The target was the bacterial large ribosomal subunit protein bL21.

Target sequence: MYAVVVTGGKQYRVSEGDVVYVEKLNAEVESTIELDNVLVVSKDNGELVVGKPVVEGAKVSAKVLAQGKEKKVIVFKYKRKKDYRKKQGHRQAYTKIQIEKINA

Starting nanobody, numbered sequentially along the chain: QVQLQESGGGLVQAGGSLRLSCTASGRTDSLIFMGWFRQAPGKEREFVATVYWVDGGTDYADSVKGRFTISRDNAKNTVYLQMNSLKPEDTAVYYCAALAPLGSDYIPYEMYWGQGTQVTVSS

Predicted starting complex, target first:
């Protein structure tokens, strides 16, 4: 089962157990959070649920593993090469989470 | 905001193959997925296959797993549906779909549809 969630203006396609680096969230390390901007759920039975604008009642729970500023932005989503260069003097604020449950 | 151009439908004998293509134009910089849905006469439109823009992951309806393959041309905003081992039950209008946000946020977003292309599988 996969879900597409949006948080911090970015999309993430996640499964249960995934470790994901997202835009900073204001949550304590070791707390559980819910991501409720769920746009798509792909169920194991081959069913695809698309939200209007979100999938009603769908939530993704995750455990906050860390808060930091040292994770570099991952290149798979590079849209404007000029705007993402490895000249790095700035650290990207991030929240490290582990996906616990996709409730759909 | 997003325009979809489909091609590749037609008439084919059972056991045969077809390849559908769909090119997206307009505002394509924040696509969530592109994919294919189909509608047989007297039935609701049903999901067939998707490819996600964020990571290239794919999903398939159970009825087409192992027979259909969705793929993406990274340079052209184009998706393809390779349909093999076609059955009469696959006869439908096939619609390209794209899920894309309206603004700089991913909410709200819309599903954009092509005009559809007929696939007819004869026995």
């Amino acid at each position: 089962m996969y879900a597409v969630v949006v948080t911090g203006g970015k999309q993430y396609r996640v499964s249960e157990g995934d470790v994901v680096y997202v835009e900073k969230l204001n949550a304590e390390v070791e707390s559980t959070i819910e991501l409720d901007n769920v746009l798509v759920v792909s169920k194991d039975n081959g069913e695809l649920v698309v939200g209007k604008p979100v999938v009603e009642g769908a939530k993704v729970s995750a455990k906050v593993l860390a808060q930091g500023k040292e994770k570099k932005v991952i290149v798979f989503k590079y849209k404007r090469k000029k705007d993402y260069r490895k000249k790095q003097g700035h650290r990207q604020a991030y929240t490290k989470i582990q996906i616990e449950k996709i409730n759909a | 905001q997003v325009q979809l151009q489909e091609s590749g439908g037609g008439l084919v004998q059972a056991g045969g193959s077809l390849r559908l293509s769909c090119t997206a134009s307009g505002r394509t910089d924040s696509l969530i997925f592109m994919g294919w849905f189909r509608q047989a006469p007297g039935k609701e439109r049903e999901f067939v296959a998707t490819v996600y823009w964020v990571d290239g992951g794919t999903d398939y309806a159970d009825s087409v797993k192992g027979r259909f393959t969705i793929s993406r041309d990274n340079a052209k905003n184009t998706v393809y549906l390779q349909m093999n081992s076609l059955k009469p039950e696959d006869t439908a209008v096939y619609y390209c779909a794209a899920l894309a946000p309206l603004g700089s946020d991913y909410i709200p977003y819309e599903m954009y549809w092509g005009q559809g292309t007929q696939v007819t599988v004869s026995s």

All structures and binding outcomes here are predictions, with no experimental measurements behind them.

## Variant 1: Val54Ala

Val54Ala, in the nanobody's CDR2, was predicted to bind better than the starting sequence. Valine had rested against the target's Gln11, whereas alanine made no consistent contact. A lost contact does not explain the gain, though a smaller side chain may have sat more easily beside polar glutamine. This variant became the working design, the basis for further substitutions and comparisons.

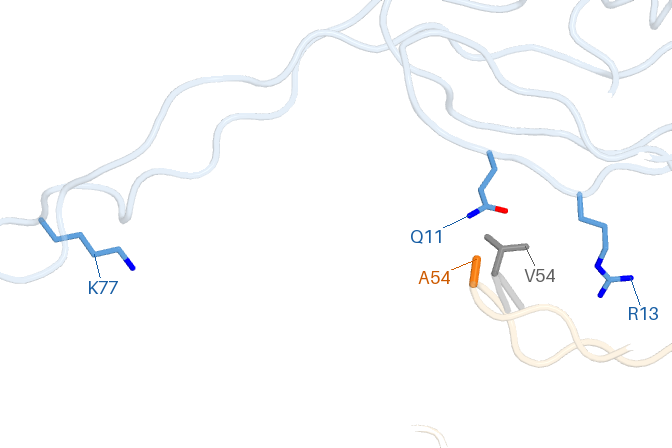
Val54Ala with target residues Gln11, Arg13 and Lys77, showing the old side chain in gray, the new one in orange and the target's residues in blue. In every panel, a dashed line is a polar contact in that particular model; the text follows the consensus of the predictions, so the two can differ.

## Variant 2: Tyr109Ala

Computed binding went up with Tyr109Ala, in CDR3. Tyrosine had packed against the target's Leu39, while alanine only grazed its Pro53. The binder's Ile107 now reached target Val6 and Leu39, suggesting that removing the ring let the loop resettle. Other contacts disappeared: binder Leu31 lost its backbone hydrogen bond to target Gln11, and binder Ile32 and Tyr106 left target Leu39 and Gly9, respectively. Ala109 joined Ala54 in the working design.

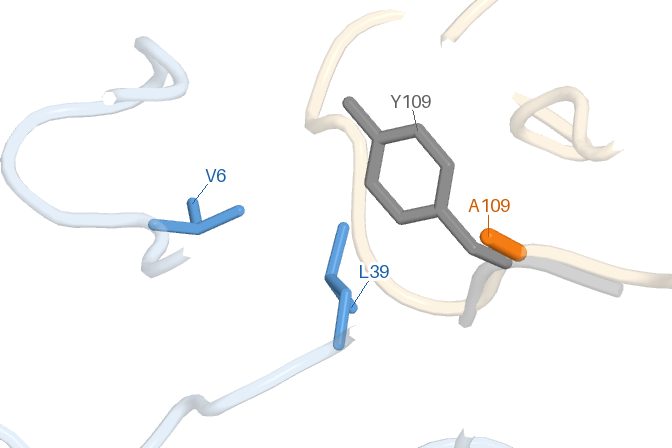
Tyr109Ala with target residues Val6 and Leu39.

## Variant 3: Ile32Gln

Ile32Gln, in CDR1, was predicted to bind far worse than the working design. Isoleucine had been lying against the target's Gln11, and with glutamine no reliable complex could be modelled. A flexible, polar side chain was probably a poor substitute for compact hydrophobic packing. Ile32 was retained.

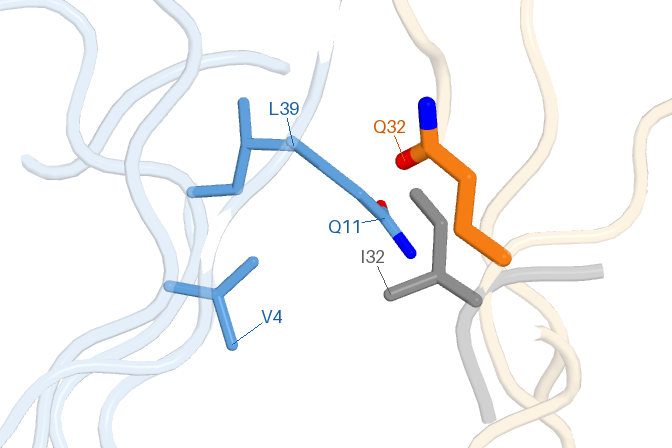
Ile32Gln with target residues Val4, Gln11 and Leu39.

## Variant 4: Tyr52Lys

By the score, Tyr52Lys was greatly inferior. This CDR2 tyrosine had hydrogen-bonded to the target's Tyr2 and packed against Tyr2, Val4 and Arg13, all strand residues. The lysine variant had no dependable binding position. Lysine lacks a flat ring, and its positive charge near target Arg13 may have added to the penalty.

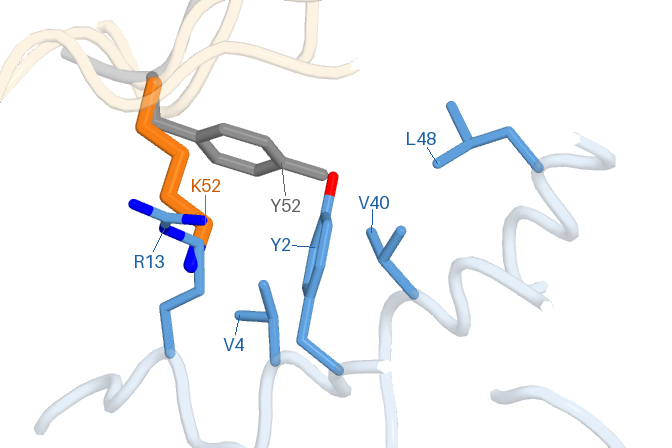
Tyr52Lys, laid onto the earlier design's pose, with target residues Tyr2, Val4, Arg13, Val40 and Leu48.

## Variant 5: Tyr52Gln

Tyr52Gln was predicted to impair binding severely, and its placement on the target was uncertain. Glutamine is neutral and can form hydrogen bonds, so charge repulsion could not account for both results at this position. The likelier shared cause was loss of the tyrosine's fit against target Tyr2, Val4 and Arg13.

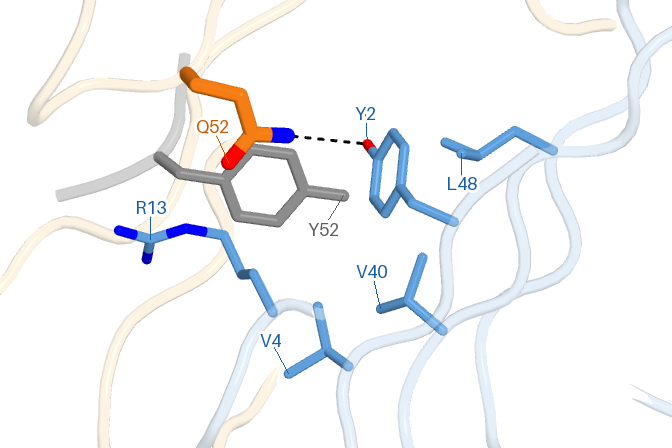
Tyr52Gln with target residues Tyr2, Val4, Arg13, Val40 and Leu48.

## Variant 6: Pro108Gly

Pro108Gly, in CDR3, was predicted to improve binding. Proline had only brushed the target's Pro53, whereas glycine formed a backbone hydrogen bond to Asn37, in a target loop. Glycine frees the backbone and restores the amide hydrogen that proline lacks, either of which could have helped.

The effects extended to CDR1, where Ser30 and Leu31 made backbone hydrogen bonds to target Gln11, and Ile32 returned to target Leu39. Meanwhile, binder Tyr106 withdrew from target Gln11, and binder Ile107 from target Val6 and Leu39. Gly108 entered the working design alongside both alanines.

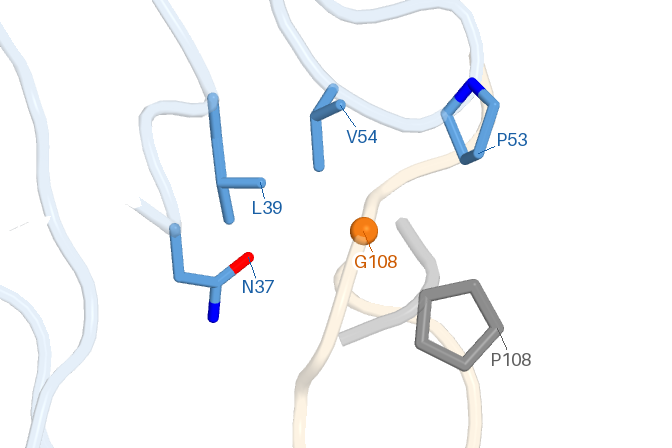
Pro108Gly with target residues Asn37, Leu39, Pro53 and Val54.

## Variant 7: Gly108Leu

With Gly108Leu, computed binding went down. Leucine packed against the target's Pro53 but gave up the backbone bond to its Asn37. CDR1 also lost its hydrogen bonds to target Gln11 and its packing against Leu39. Since leucine has an amide hydrogen too, glycine's advantage seemed to lie in its smallness or flexibility. Gly108 stayed.

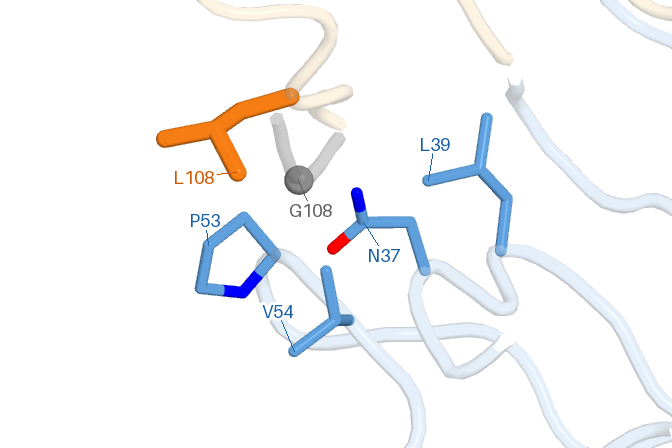
Gly108Leu with target residues Asn37, Leu39, Pro53 and Val54.

## Variant 8: Leu99Ala

The CDR3 substitution Leu99Ala was predicted to bind much worse, and no convincing complex emerged. Leucine had covered Val50, on a strand of the target. Alanine was probably too short to reach this hydrophobic surface, so the trimming that helped at positions 54 and 109 was no general rule.

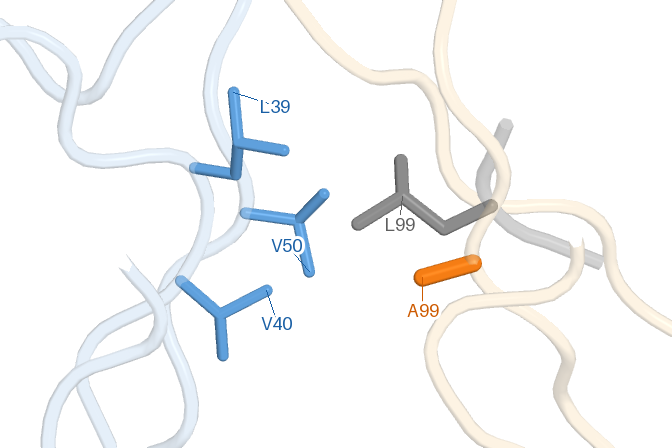
Leu99Ala with target residues Leu39, Val40 and Val50.

## Variant 9: Ala109Ile

Ala109Ile proved far inferior by the score. In the working design, alanine nestled against the target's Leu39 and shared a main-chain hydrogen bond with its Pro53. The isoleucine variant could not be placed reliably. Size alone was an incomplete explanation, because tyrosine had been accommodated here in earlier designs. Isoleucine's branching next to the backbone may have obstructed the loop's close approach.

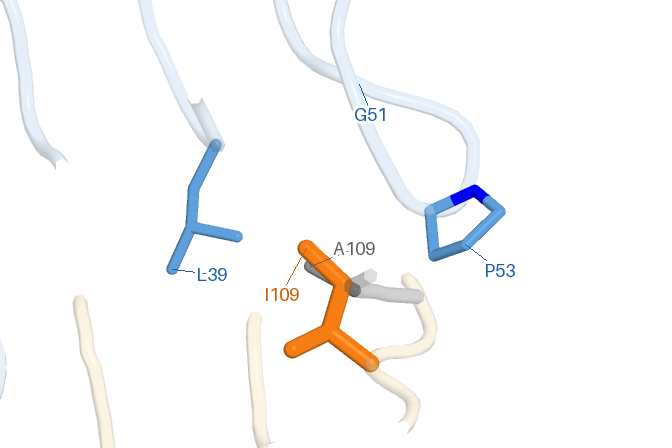
Ala109Ile with target residues Leu39, Gly51 and Pro53.

## Variant 10: Tyr52Ile

Computed binding fell sharply with Tyr52Ile, leaving no trustworthy model of the complex. Isoleucine is hydrophobic, but it can neither hydrogen-bond through its side chain to target Tyr2 nor offer a flat face to Val4 and Arg13. Hydrophobicity alone appeared insufficient here.

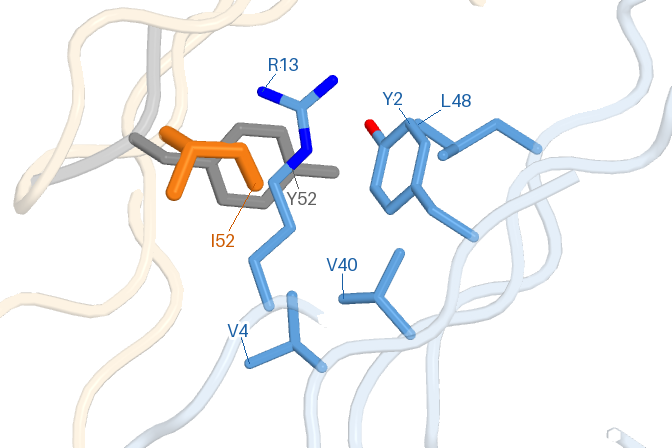
Tyr52Ile with target residues Tyr2, Val4, Arg13, Val40 and Leu48.

## Variant 11: Ile107Val

Ile107Val left predicted binding essentially unchanged. Both side chains only skimmed the target's Asn37. This CDR3 position had lost its packing when Gly108 was introduced, so shortening it presumably sacrificed little. The working design kept isoleucine.

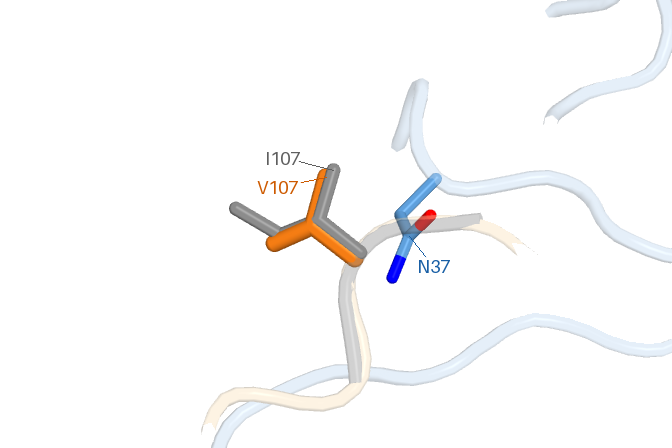
Ile107Val with target residue Asn37.

## Variant 12: Tyr106Phe

Tyr106Phe, also in CDR3, was about equal to the working design by the score. Phenylalanine preserved the packing against target Gly9 and the backbone hydrogen bond to Asn37, although the contact with Val6 lapsed. The hydroxyl therefore seemed dispensable. With no gain, the substitution was not carried forward.

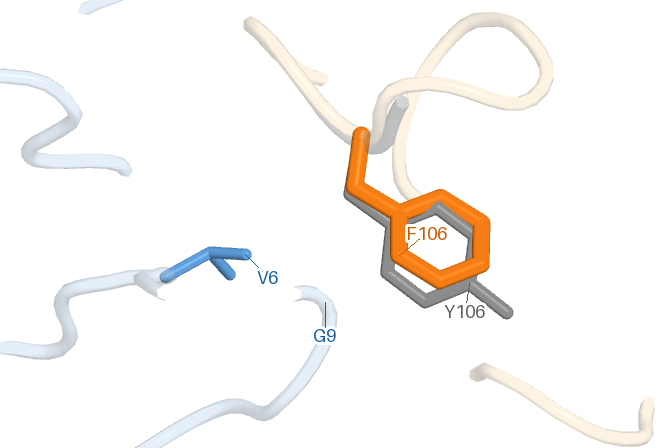
Tyr106Phe with target residues Val6 and Gly9.

## Variant 13: Ile32Leu

Ile32Leu was predicted to impair binding greatly. Isoleucine had packed against the target's Leu39, but its isomer yielded no reliable arrangement of the two proteins. The side chains differ in where they branch, which suggested that this site was sensitive to shape as well as to any polarity introduced by glutamine.

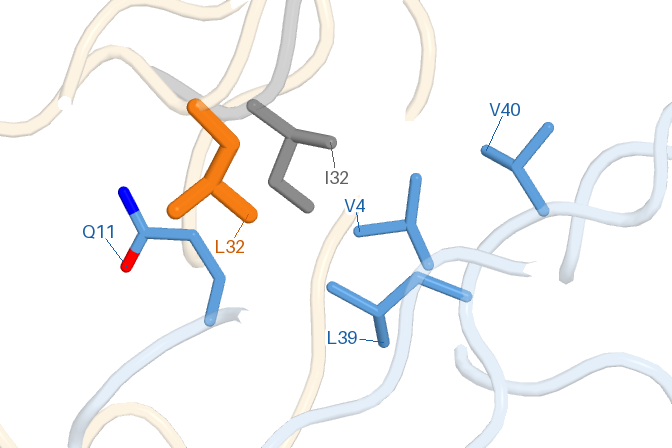
Ile32Leu with target residues Val4, Gln11, Leu39 and Val40.

## Variant 14: Met111Phe

For Met111Phe, in CDR3, computed binding dropped steeply and the binding position became uncertain. Methionine had shared the target's Val50 with binder Leu99. Its slender, flexible chain can adapt to a tight space, whereas a rigid ring may have crowded the neighboring residues.

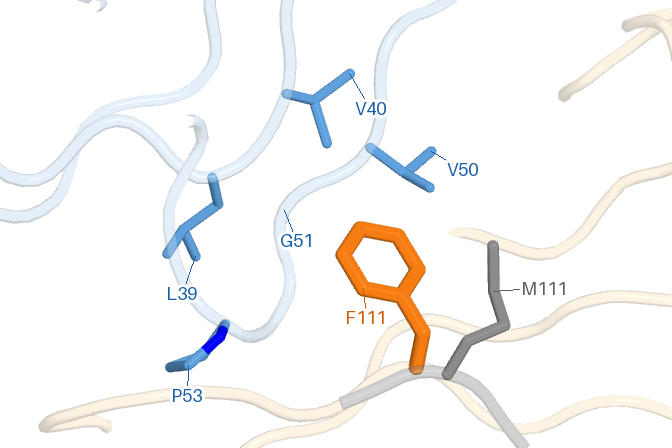
Met111Phe with target residues Leu39, Val40, Val50, Gly51 and Pro53.

## Variant 15: Tyr52Trp

Tyr52Trp was far inferior by the score and gave no credible complex. Tryptophan is aromatic, but it is wider than tyrosine and carries its hydrogen-bond donor elsewhere. It probably could not reproduce the combination of packing against target Val4 and Arg13 and bonding to Tyr2.

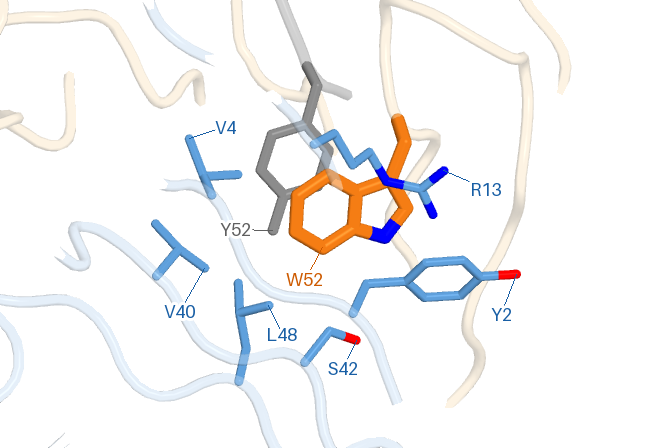
Tyr52Trp with target residues Tyr2, Val4, Arg13, Val40, Ser42 and Leu48.

## Variant 16: Tyr106Asp

Tyr106Asp was predicted to bind much worse. Aspartate held no lasting contact, forfeiting the packing against target Val6 and Gly9 and the backbone bond to Asn37. Binder Leu102 picked up target Pro53, but CDR1 lost its hold on target Gln11 and Leu39. Given that phenylalanine was tolerated, this position apparently needed a ring or similar nonpolar bulk, which a short, charged side chain could not supply.

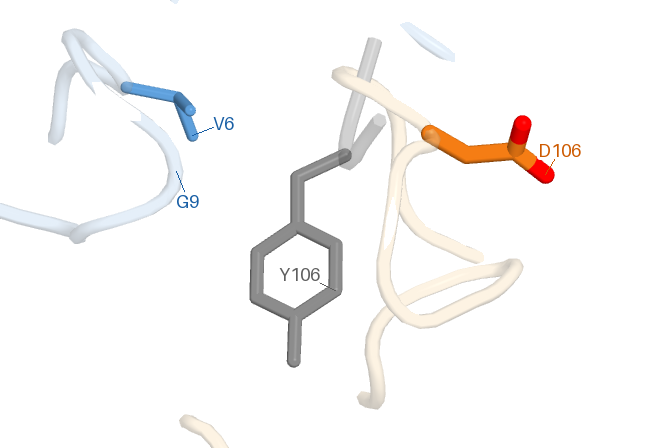
Tyr106Asp with target residues Val6 and Gly9.

## Variant 17: Asp55Ile

A large fall in computed binding followed Asp55Ile, in CDR2. Aspartate had formed a salt bridge with the target's Arg13, and the isoleucine variant found no dependable placement. Leaving that positive charge without its partner was the likely cause.

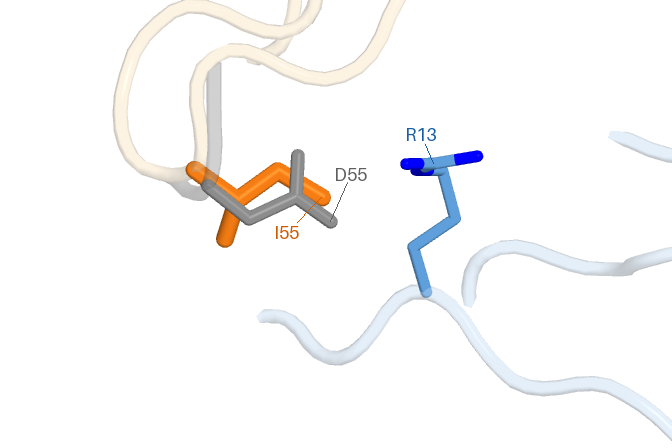
Asp55Ile, laid onto the earlier design's pose, with target residue Arg13.

## Variant 18: Ile32Phe

Ile32Phe was predicted to bind far worse, with no reliable model of the interface. The ring may have been too bulky for the space isoleucine occupied against target Leu39. Together with glutamine and leucine, it pointed to a need for isoleucine's particular shape.

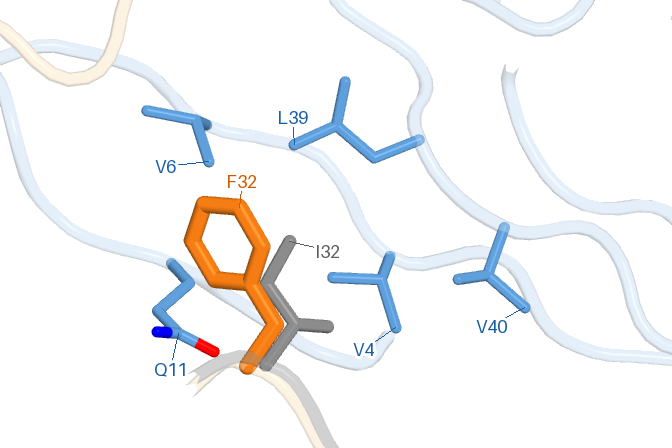
Ile32Phe, laid onto the earlier design's pose, with target residues Val4, Val6, Gln11, Leu39 and Val40.

## Variant 19: Tyr52Arg

By the score, Tyr52Arg was greatly inferior, and the complex could not be modelled with confidence. Arginine offers a planar group and hydrogen-bond donors, but would bring positive charge close to target Arg13. Like the other replacements, it seemingly failed to match tyrosine's fit against target Tyr2 and Val4.

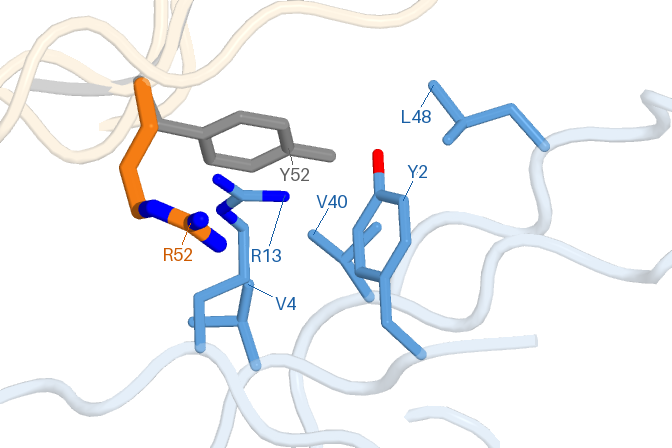
Tyr52Arg, laid onto the earlier design's pose, with target residues Tyr2, Val4, Arg13, Val40 and Leu48.

## The final design and the target's preferences

The best design was variant 6, which carried Val54Ala + Pro108Gly + Tyr109Ala. It was predicted to bind far better than the starting nanobody, although confidence in its modelled interface was only moderate.

Final sequence: QVQLQESGGGLVQAGGSLRLSCTASGRTDSLIFMGWFRQAPGKEREFVATVYWADGGTDYADSVKGRFTISRDNAKNTVYLQMNSLKPEDTAVYYCAALAPLGSDYIGAEMYWGQGTQVTVSS

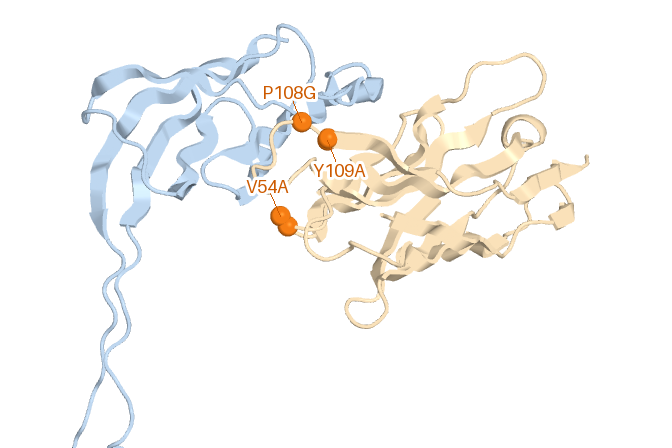
The whole final complex, with the target in pale blue, the binder in pale orange and the side chains that differ from the start as orange spheres.

The predictions favored closely fitted hydrophobic side chains over the target's strands: binder Ile32 against Leu39, and binder Leu99 and Met111 against Val50. Binder Phe33 and the framework residue Phe47 extended this patch over target Val40 and Leu48, but neither was varied. In CDR2, the preference was for Tyr52 against target Tyr2, Val4 and Arg13, with acidic Asp55 pairing with that arginine. Binder position 106 accepted either tyrosine or phenylalanine over target Gly9.

Small residues were favored at binder positions 54, 108 and 109. Ala54 lay against target Gln11 in the final model, while Gly108 and Ala109 made backbone hydrogen bonds to target Asn37 and Pro53. Gly108 also coincided with CDR1 backbone bonds to target Gln11.

The predictions argued against replacing Ile32 or Tyr52, even with similar residues, and against shortening Leu99, putting a ring at position 111, removing the charge at 55 or introducing aspartate at 106. They likewise disfavored branched side chains at 108 and 109, where room for the backbone to approach the target appeared to matter more than added packing.